# Shaping a minibinder against a DUF3037 protein

The target is a DUF3037 domain-containing protein from Bacteroidales. The site is a patch of helices and loops where nonpolar side chains and exposed backbone lie among charged residues.

Target sequence: MQESHLYEYAVLRYLPRVERDEFINVGLIMMSKRRRWIRAAVNVDAKRMSVFDNELSHGEILRQLDGVIAVAEGKPSAGPMAANPVEERFRWLTAVRSACIQTSRPHPGKTDNLDATFDRLFEELVL

Starting minibinder, 64 residues: SDDEIDELSEEEIDEKIKLLEKWIKQYKEWKENGDGNVDEDTRDFLIELMKAIIDYYKRLKERL

Computed backbone of the complex, before any changes:
Amino acid sequence: MQESHLYEYAVLRYLPRVERDEFINVGLIMMSKRRRWIRAAVNVDAKRMSVFDNELSHGEILRQLDGVIAVAEGKPSAGPMAANPVEERFRWLTAVRSACIQTSRPHPGKTDNLDATFDRLFEELVL
Amino acid sequence: SDDEIDELSEEEIDEKIKLLEKWIKQYKEWKENGDGNVDEDTRDFLIELMKAIIDYYKRLKERL
Repeated sequence: MQESHLYEYAVLRYLPRVERDEFINVGLIMMSKRRRWIRAAVNVDAKRMSVFDNELSHGEILRQLDGVIAVAEGKPSAGPMAANPVEERFRWLTAVRSACIQTSRPHPGKTDNLDATFDRLFEELVL
Repeated sequence: SDDEIDELSEEEIDEKIKLLEKWIKQYKEWKENGDGNVDEDTRDFLIELMKAIIDYYKRLKERL
């Protein structure tokens, strides 16, 4: 019988102008410490981005989100931060900051299937 | 919880700043050497992220 897994997720946010505190959801990070499981994905609509007065170019936005994914996935190409355990990677990526790429607060939950829950949350919160 | 950072002692904040400053130095050296193990755009982003986190911690420390 499959055990329930504790998880946390945070929504990735893009803020076209940080001082205005307006944002668009552009992705999801989800982590389960005990399962040593983490997943991140992004969805950026270039047409929506083009209507804002953006501090970052579209290319800069995509590159920063690729960096988030690379660290979340623990890719060696992302350097020493990516070598940390999944919980530490999640905490650094979700740390409070004044930057155009931010996150929501982490939200806890329980599930029998981490990947299915990720796909559902991504569809509901990001797409 | 949302208040975990606010509960940190000044000493704990200083330790986190030191770690982030060490990583920034390592990432800059990585970028400068161009060894192909670290994507340049990822490096640039992570350096800026760590700088933004340090700024937040410094302001938090000023409130203590």

At the start, the binder's first helix lies against target A78 to M81, N84 and W92. Its second helix spans the surface from target Q64 to R97, and the loop between the helices meets target R63, S77 and A78.

Every structure and every effect on binding here comes from computation, and none is measured. Each round makes one or two replacements in the reference, meaning the best design so far.

## Round 1: I53->F

Binder I53, in the second helix, rests against target W92 and A95. As a variant of the reference, I53->F is predicted to be a far weaker binder. The variant cannot be placed reliably, so its contacts are unknown. A rigid aromatic ring may simply be too large for the space isoleucine fills. The starting design remains the reference.

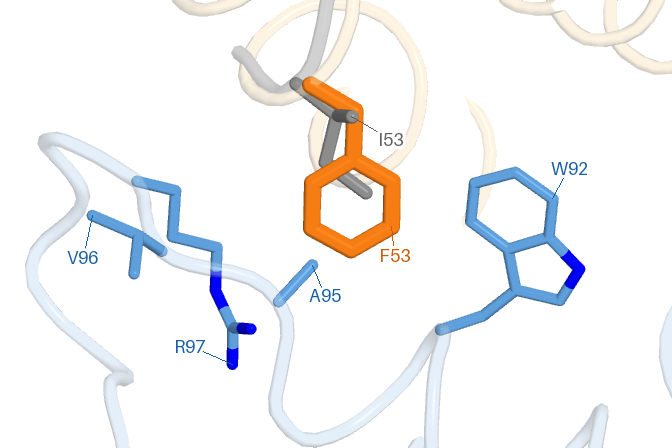
I53->F laid onto the earlier pose, with the old side chain gray, the new one orange, and target W92, A95, V96 and R97 blue. Here and below, any dashes link polar atoms that lie close in one sampled model; some don't hold up in repeat predictions, and the text doesn't count them.

## Round 2: E4->W and N37->P

Both are binder loop positions: E4 has no steady partner, and N37 grazes target P76 and S77. With E4->W and N37->P, the predicted interaction is reinforced, and the pair enters the reference.

W4 lies against target E87, E88 and R91, while P37 remains at the fringe. The binder also shifts. Its K16 gains a salt bridge to target E88, its A52 reaches target V96, and its L49 trades target R97 for M81, while its L20 and L46 lose contacts. Tryptophan may add useful surface and proline may stiffen the loop, but this round cannot separate their effects.

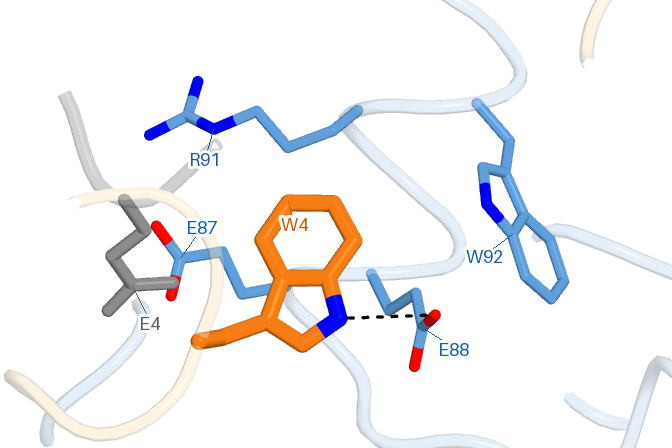
E4->W near target E87, E88, R91 and W92, with the old binder laid onto the new pose.

## Round 3: S1->E and K16->Y

Binder S1 has no lasting contact, while K16, in the first helix, pairs with target E88. The prediction for S1->E with K16->Y reads: probably a worse binder.

In a shifted pose, E1 forms a salt bridge with target R105 and Y16 leans on target W92. A bridge at a flexible chain end may be poor compensation for losing the one to E88, though either replacement could be responsible. Neither is kept.

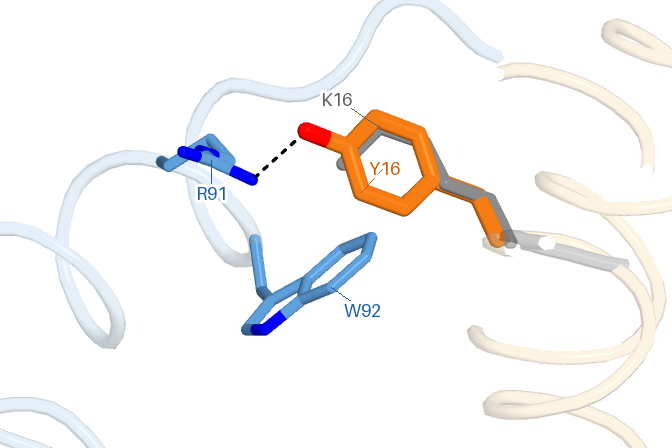
K16->Y near target R91 and W92, with the old binder laid onto the new pose.

## Round 4: D41->E and F45->I

Binder loop residue D41 forms a salt bridge with target R63, and F45, in the second helix, covers target Q64, G67 and V68. The variant carrying D41->E and F45->I is modelled as a much weaker binder and is dropped.

No dependable pose emerges. Glycine leaves a shallow surface on a helix, which a flat ring may cover better than branched isoleucine, but the longer acid at position 41 could also contribute.

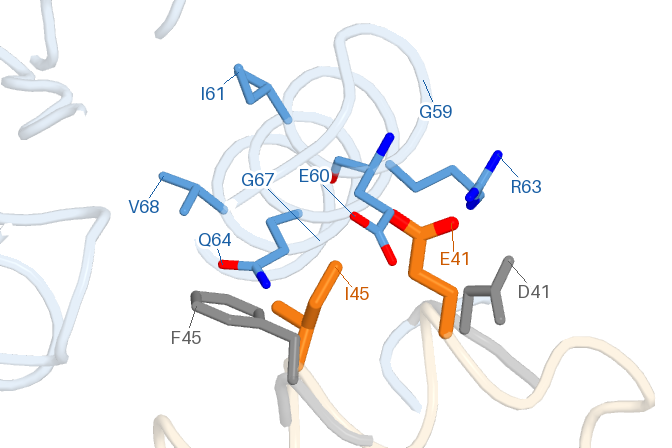
F45->I and D41->E laid onto the earlier pose, near target R63, Q64, G67 and V68.

## Round 5: S1->A and Y27->H

Binder S1 is still unengaged. Y27, in the first helix, hydrogen-bonds to the backbone of target A78 and M81 and lies along A78, G79 and P80. Due to S1->A and Y27->H, the computed interaction is severely undermined, so the reference stands.

H27 retains only the P80 contact, and A1 finds no partner. The likelier cause is position 27, where the shorter histidine seems unable to reach the backbone groups that tyrosine's hydroxyl engages.

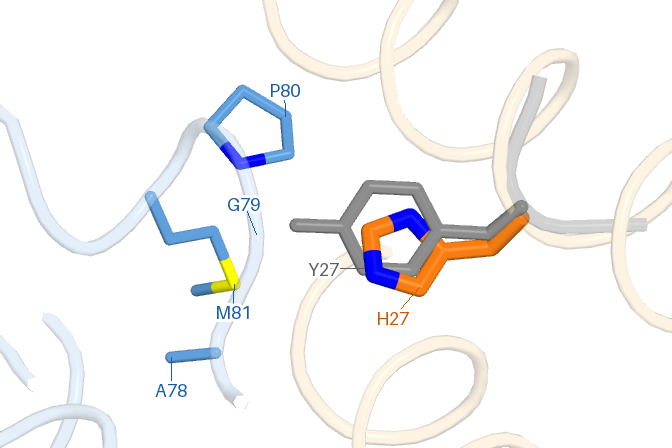
Y27->H beside target A78, G79, P80 and M81.

## Round 6: I53->F

In the current reference, binder I53 touches target W92 and V96. The forecast for I53->F in this setting: probably a far worse binder. Again there is no trustworthy placement, and isoleucine stays. The same result in two backgrounds strengthens the inference that room beside target W92 is limited.

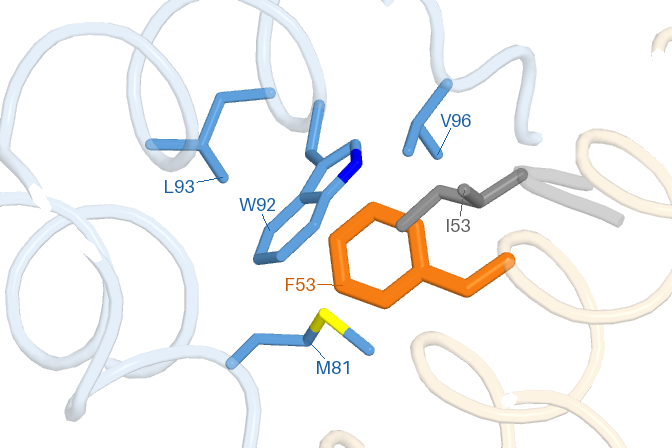
I53->F among target M81, W92, L93 and V96.

## Round 7: D41->N

Binder D41 both touches target R63 and pairs with its charge. Compared with the reference, the D41->N variant is predicted to bind more strongly, and it becomes the new reference.

N41 still touches R63 without the salt bridge, and binder T42 gains contact with target D66. An exposed salt bridge often yields little because water competes for both charges. Removing the binder's negative charge may also let the loop settle nearer the acidic D66.

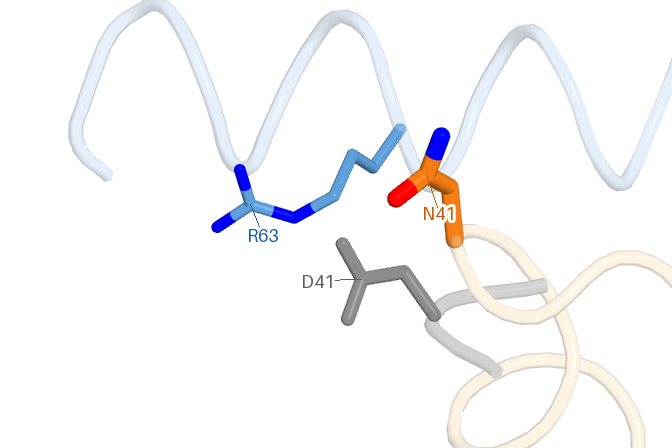
D41->N beside target R63, with the old binder laid onto the new pose.

## Round 8: D39->Y

Binder D39, in the connecting loop, makes a backbone-to-backbone hydrogen bond with target S77. With D39->Y, the modelled interaction is undermined, and aspartate is retained.

Y39 preserves that bond and adds contact with S77, so the contacts do not explain the decline. Perhaps aspartate better supports the loop's shape.

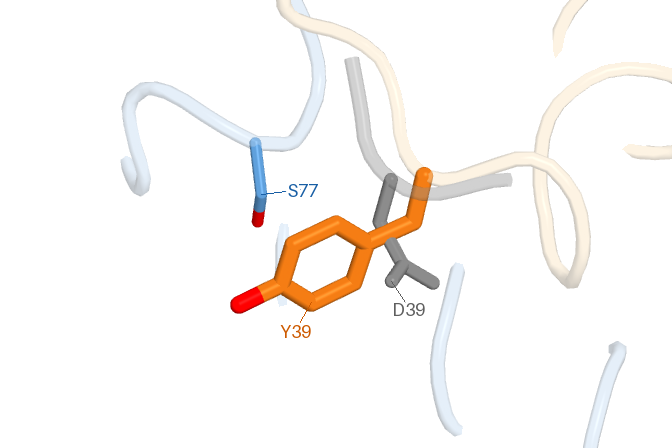
D39->Y next to target S77.

## Round 9: T42->I

Binder loop residue T42 sits against target D66 and G67. The prediction for T42->I: probably a better binder. The replacement is carried forward.

I42 holds both contacts and also reaches target A78, although binder L46 loses touch with target G67. Isoleucine keeps threonine's branched shape while exchanging its hydroxyl for more hydrocarbon, which plausibly fills the space between the small G67 and A78.

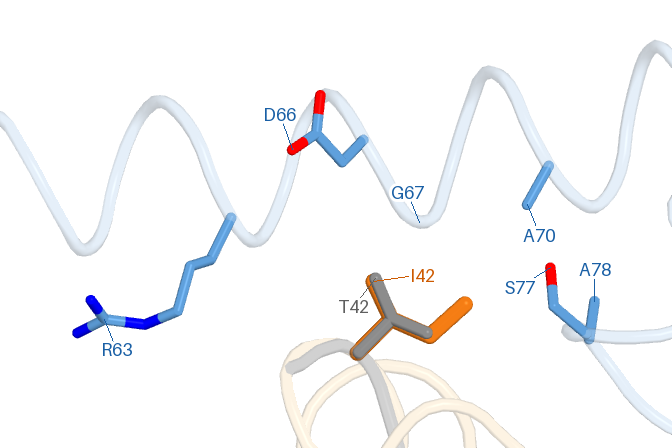
T42->I among target R63, D66, G67, A70, S77 and A78.

## Round 10: L8->Y

Binder L8, in the N-terminal loop, makes no consistent target contact. The L8->Y variant is expected to bind about as well as the reference and is not adopted.

Y8 brushes target E88, and binder Y57 gains a hydrogen bond to the same residue. These additions may be too exposed to water to matter much.

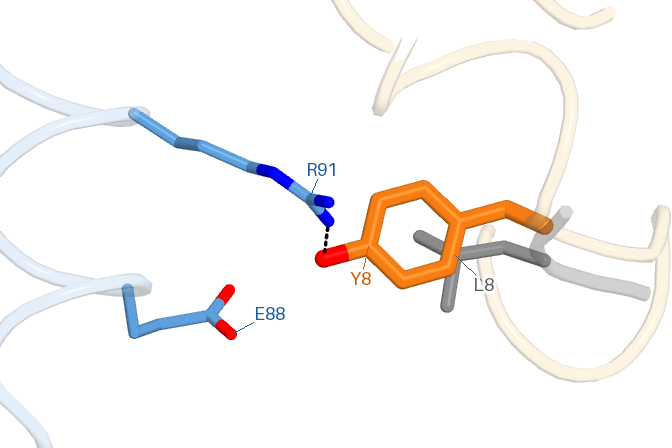
L8->Y near target E88 and R91.

## Round 11: W4->E

Binder W4 now leans only on target R91. Under W4->E, which restores the starting residue, the predicted interaction is essentially undisturbed. The reference keeps W4.

E4 has no steady partner, so the tryptophan contact appears dispensable here. That hints that P37 or the shifted pose mattered in round 2, but the background has since changed and proline has not been tested alone.

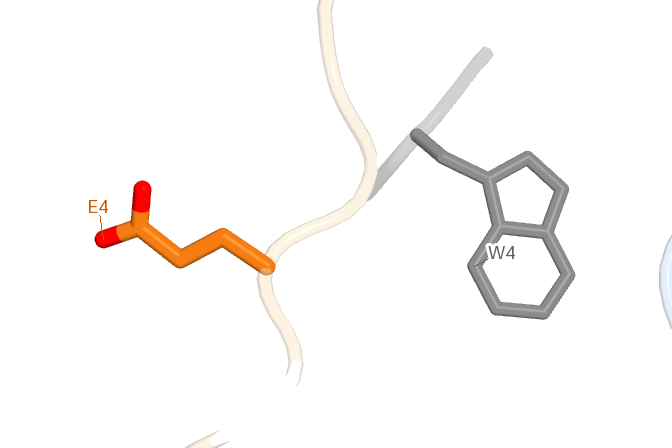
W4->E with the old binder laid onto the new pose and no target residue close enough to draw.

## Round 12: I42->D and I53->V

Binder I42 contacts target D66, G67 and A78, while I53 meets target W92. The forecast for I42->D with I53->V: probably a much worse binder. Both are discarded.

D42 only skims target R63, D66 and G67, and binder Y27 loses target G79. V53 still touches W92. Placing an acid beside target D66 while removing nonpolar contact is a plausible cause, although the smaller valine may share the blame.

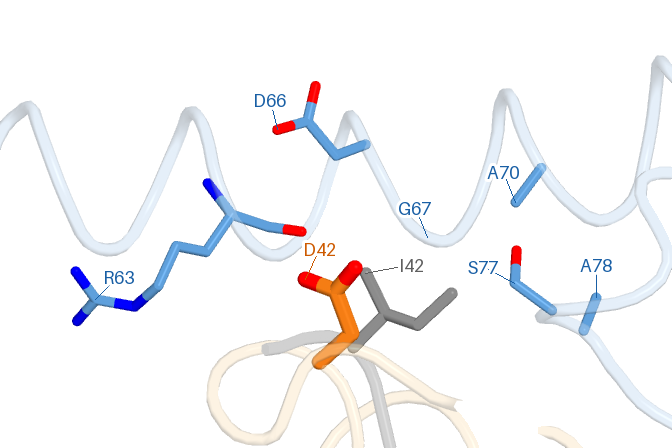
I42->D among target R63, D66, G67, A70, S77 and A78.

## Round 13: W30->L

Binder W30, in the first helix, rests on target P80. As a variant of the reference, W30->L is computed to be a weaker binder, so tryptophan stays.

L30 has no stable contact with the target. Aromatic faces associate well with proline rings, and leucine probably lacks the reach and flat surface to do the same here.

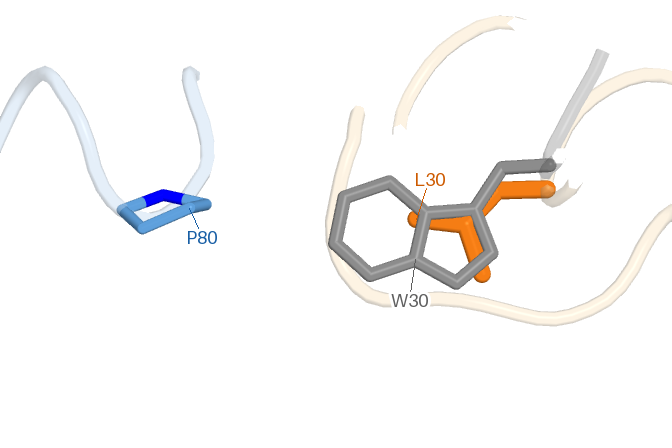
W30->L beside target P80.

## Round 14: D2->T and L49->F

Near the binder's N-terminus, D2 grazes target R91, and in the second helix L49 contacts target R97. With D2->T and L49->F, the modelled interaction is about unchanged, and neither is kept.

T2 has no steady contact, whereas F49 nestles among target V71, M81, W92, L93 and V96. Binder Y27 and I53 also gain contact with target M81 and V96, respectively. The ring appears to fit this nonpolar hollow, but the richer contacts bring the pair no clear advantage.

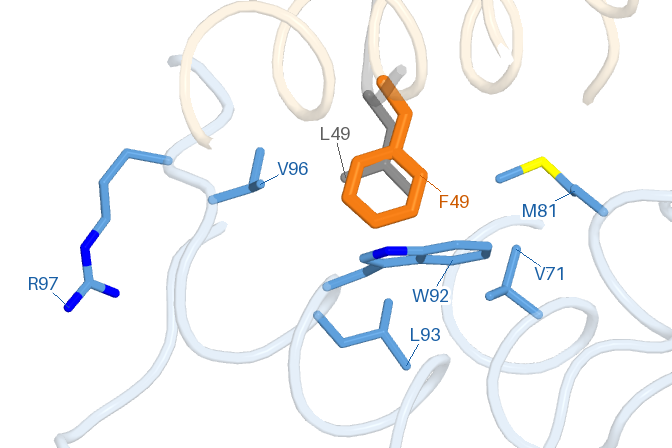
L49->F among target V71, M81, W92, L93, V96 and R97.

## Round 15: E7->D

Binder E7 lies in the N-terminal loop without a regular target partner. The prediction for E7->D: probably a neutral change. D7 is likewise unengaged, and shortening an acid away from the interface presumably alters little. The reference keeps E7.

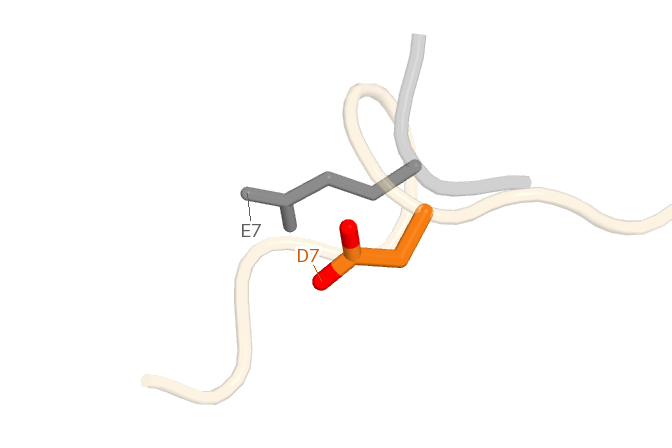
E7->D, with no target residue near enough to be shown.

## Round 16: L49->K

Binder L49 lies against target R97. The L49->K variant is predicted to bind more weakly than the reference and is set aside.

K49 makes only glancing contact with target W92, L93 and V96. This nonpolar neighbourhood accepts leucine or phenylalanine, but it probably penalizes a charge, especially a positive one near R97.

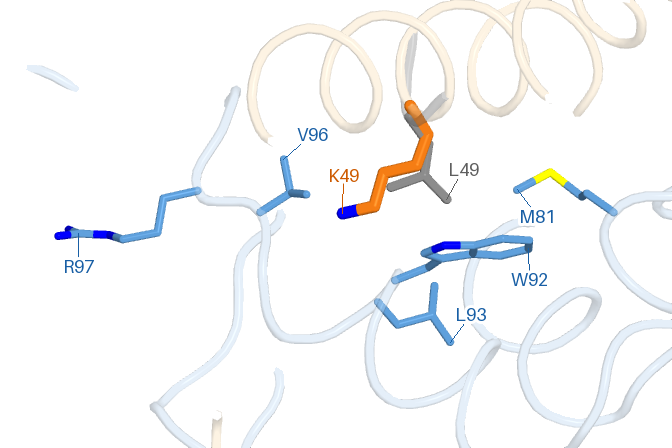
L49->K among target M81, W92, L93, V96 and R97.

## Round 17: N41->E and I42->M

In the binder's loop, N41 touches target R63, and I42 touches target D66, G67 and A78. Due to N41->E and I42->M, the computed interaction is greatly undermined, and the reference is unchanged.

E41 restores a salt bridge to R63, while M42 keeps G67 but exchanges D66 and A78 for target A70. The returning negative charge may undo the benefit of round 7, and flexible methionine may fit less snugly. Their shares cannot be separated.

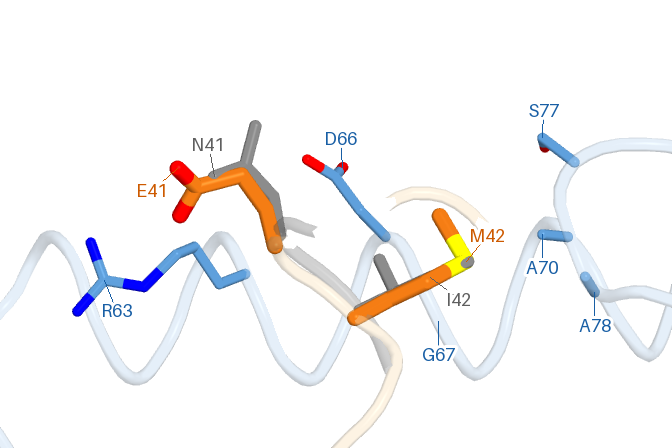
I42->M and N41->E near target R63, D66, G67, A70, S77 and A78.

## What the predictions favor

The best design is the reference from round 9, which carries E4->W, N37->P, D41->N and T42->I. It is predicted to bind far better than the start, with a confidently modelled interface.

Final sequence: SDDWIDELSEEEIDEKIKLLEKWIKQYKEWKENGDGPVDENIRDFLIELMKAIIDYYKRLKERL

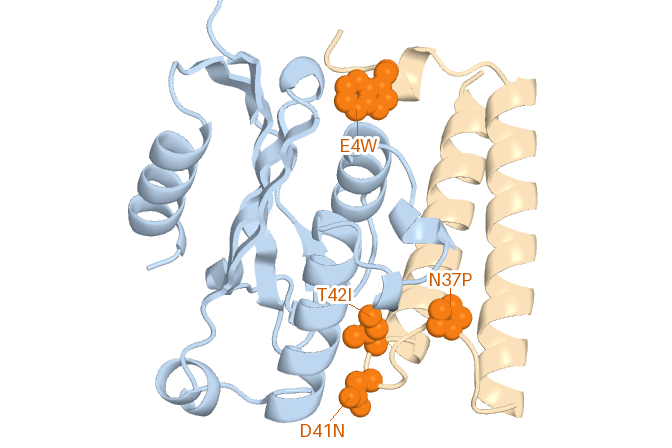
The whole final complex, with the target pale blue, the binder pale orange, and side chains that differ from the start as orange spheres.

In the binder's first helix, the predictions favor large aromatics around target P80. W30 covers the proline, and Y27 adds hydrogen bonds to the neighbouring target backbone. Binder W23 also lies there, though it is untested. K16 supplies a positive partner for target E88 and seems worth keeping.

In the connecting loop, they favor aspartate over tyrosine at 39, neutral asparagine at 41, and branched, nonpolar isoleucine at 42. Proline at 37 may help, while the N-terminal positions 4, 7 and 8 tolerate the replacements tried.

In the second helix, they favor nonpolar side chains sized to their surroundings: probably phenylalanine at 45 over target G67, leucine or phenylalanine at 49, and isoleucine at 53 beside target W92.

The predictions argue against phenylalanine at binder position 53, lysine at 49 and leucine at 30. With less certainty, because the evidence comes mostly from paired replacements, they also discourage a shorter ring at 27 and acids at 41 or 42, even where a salt bridge to target R63 is available.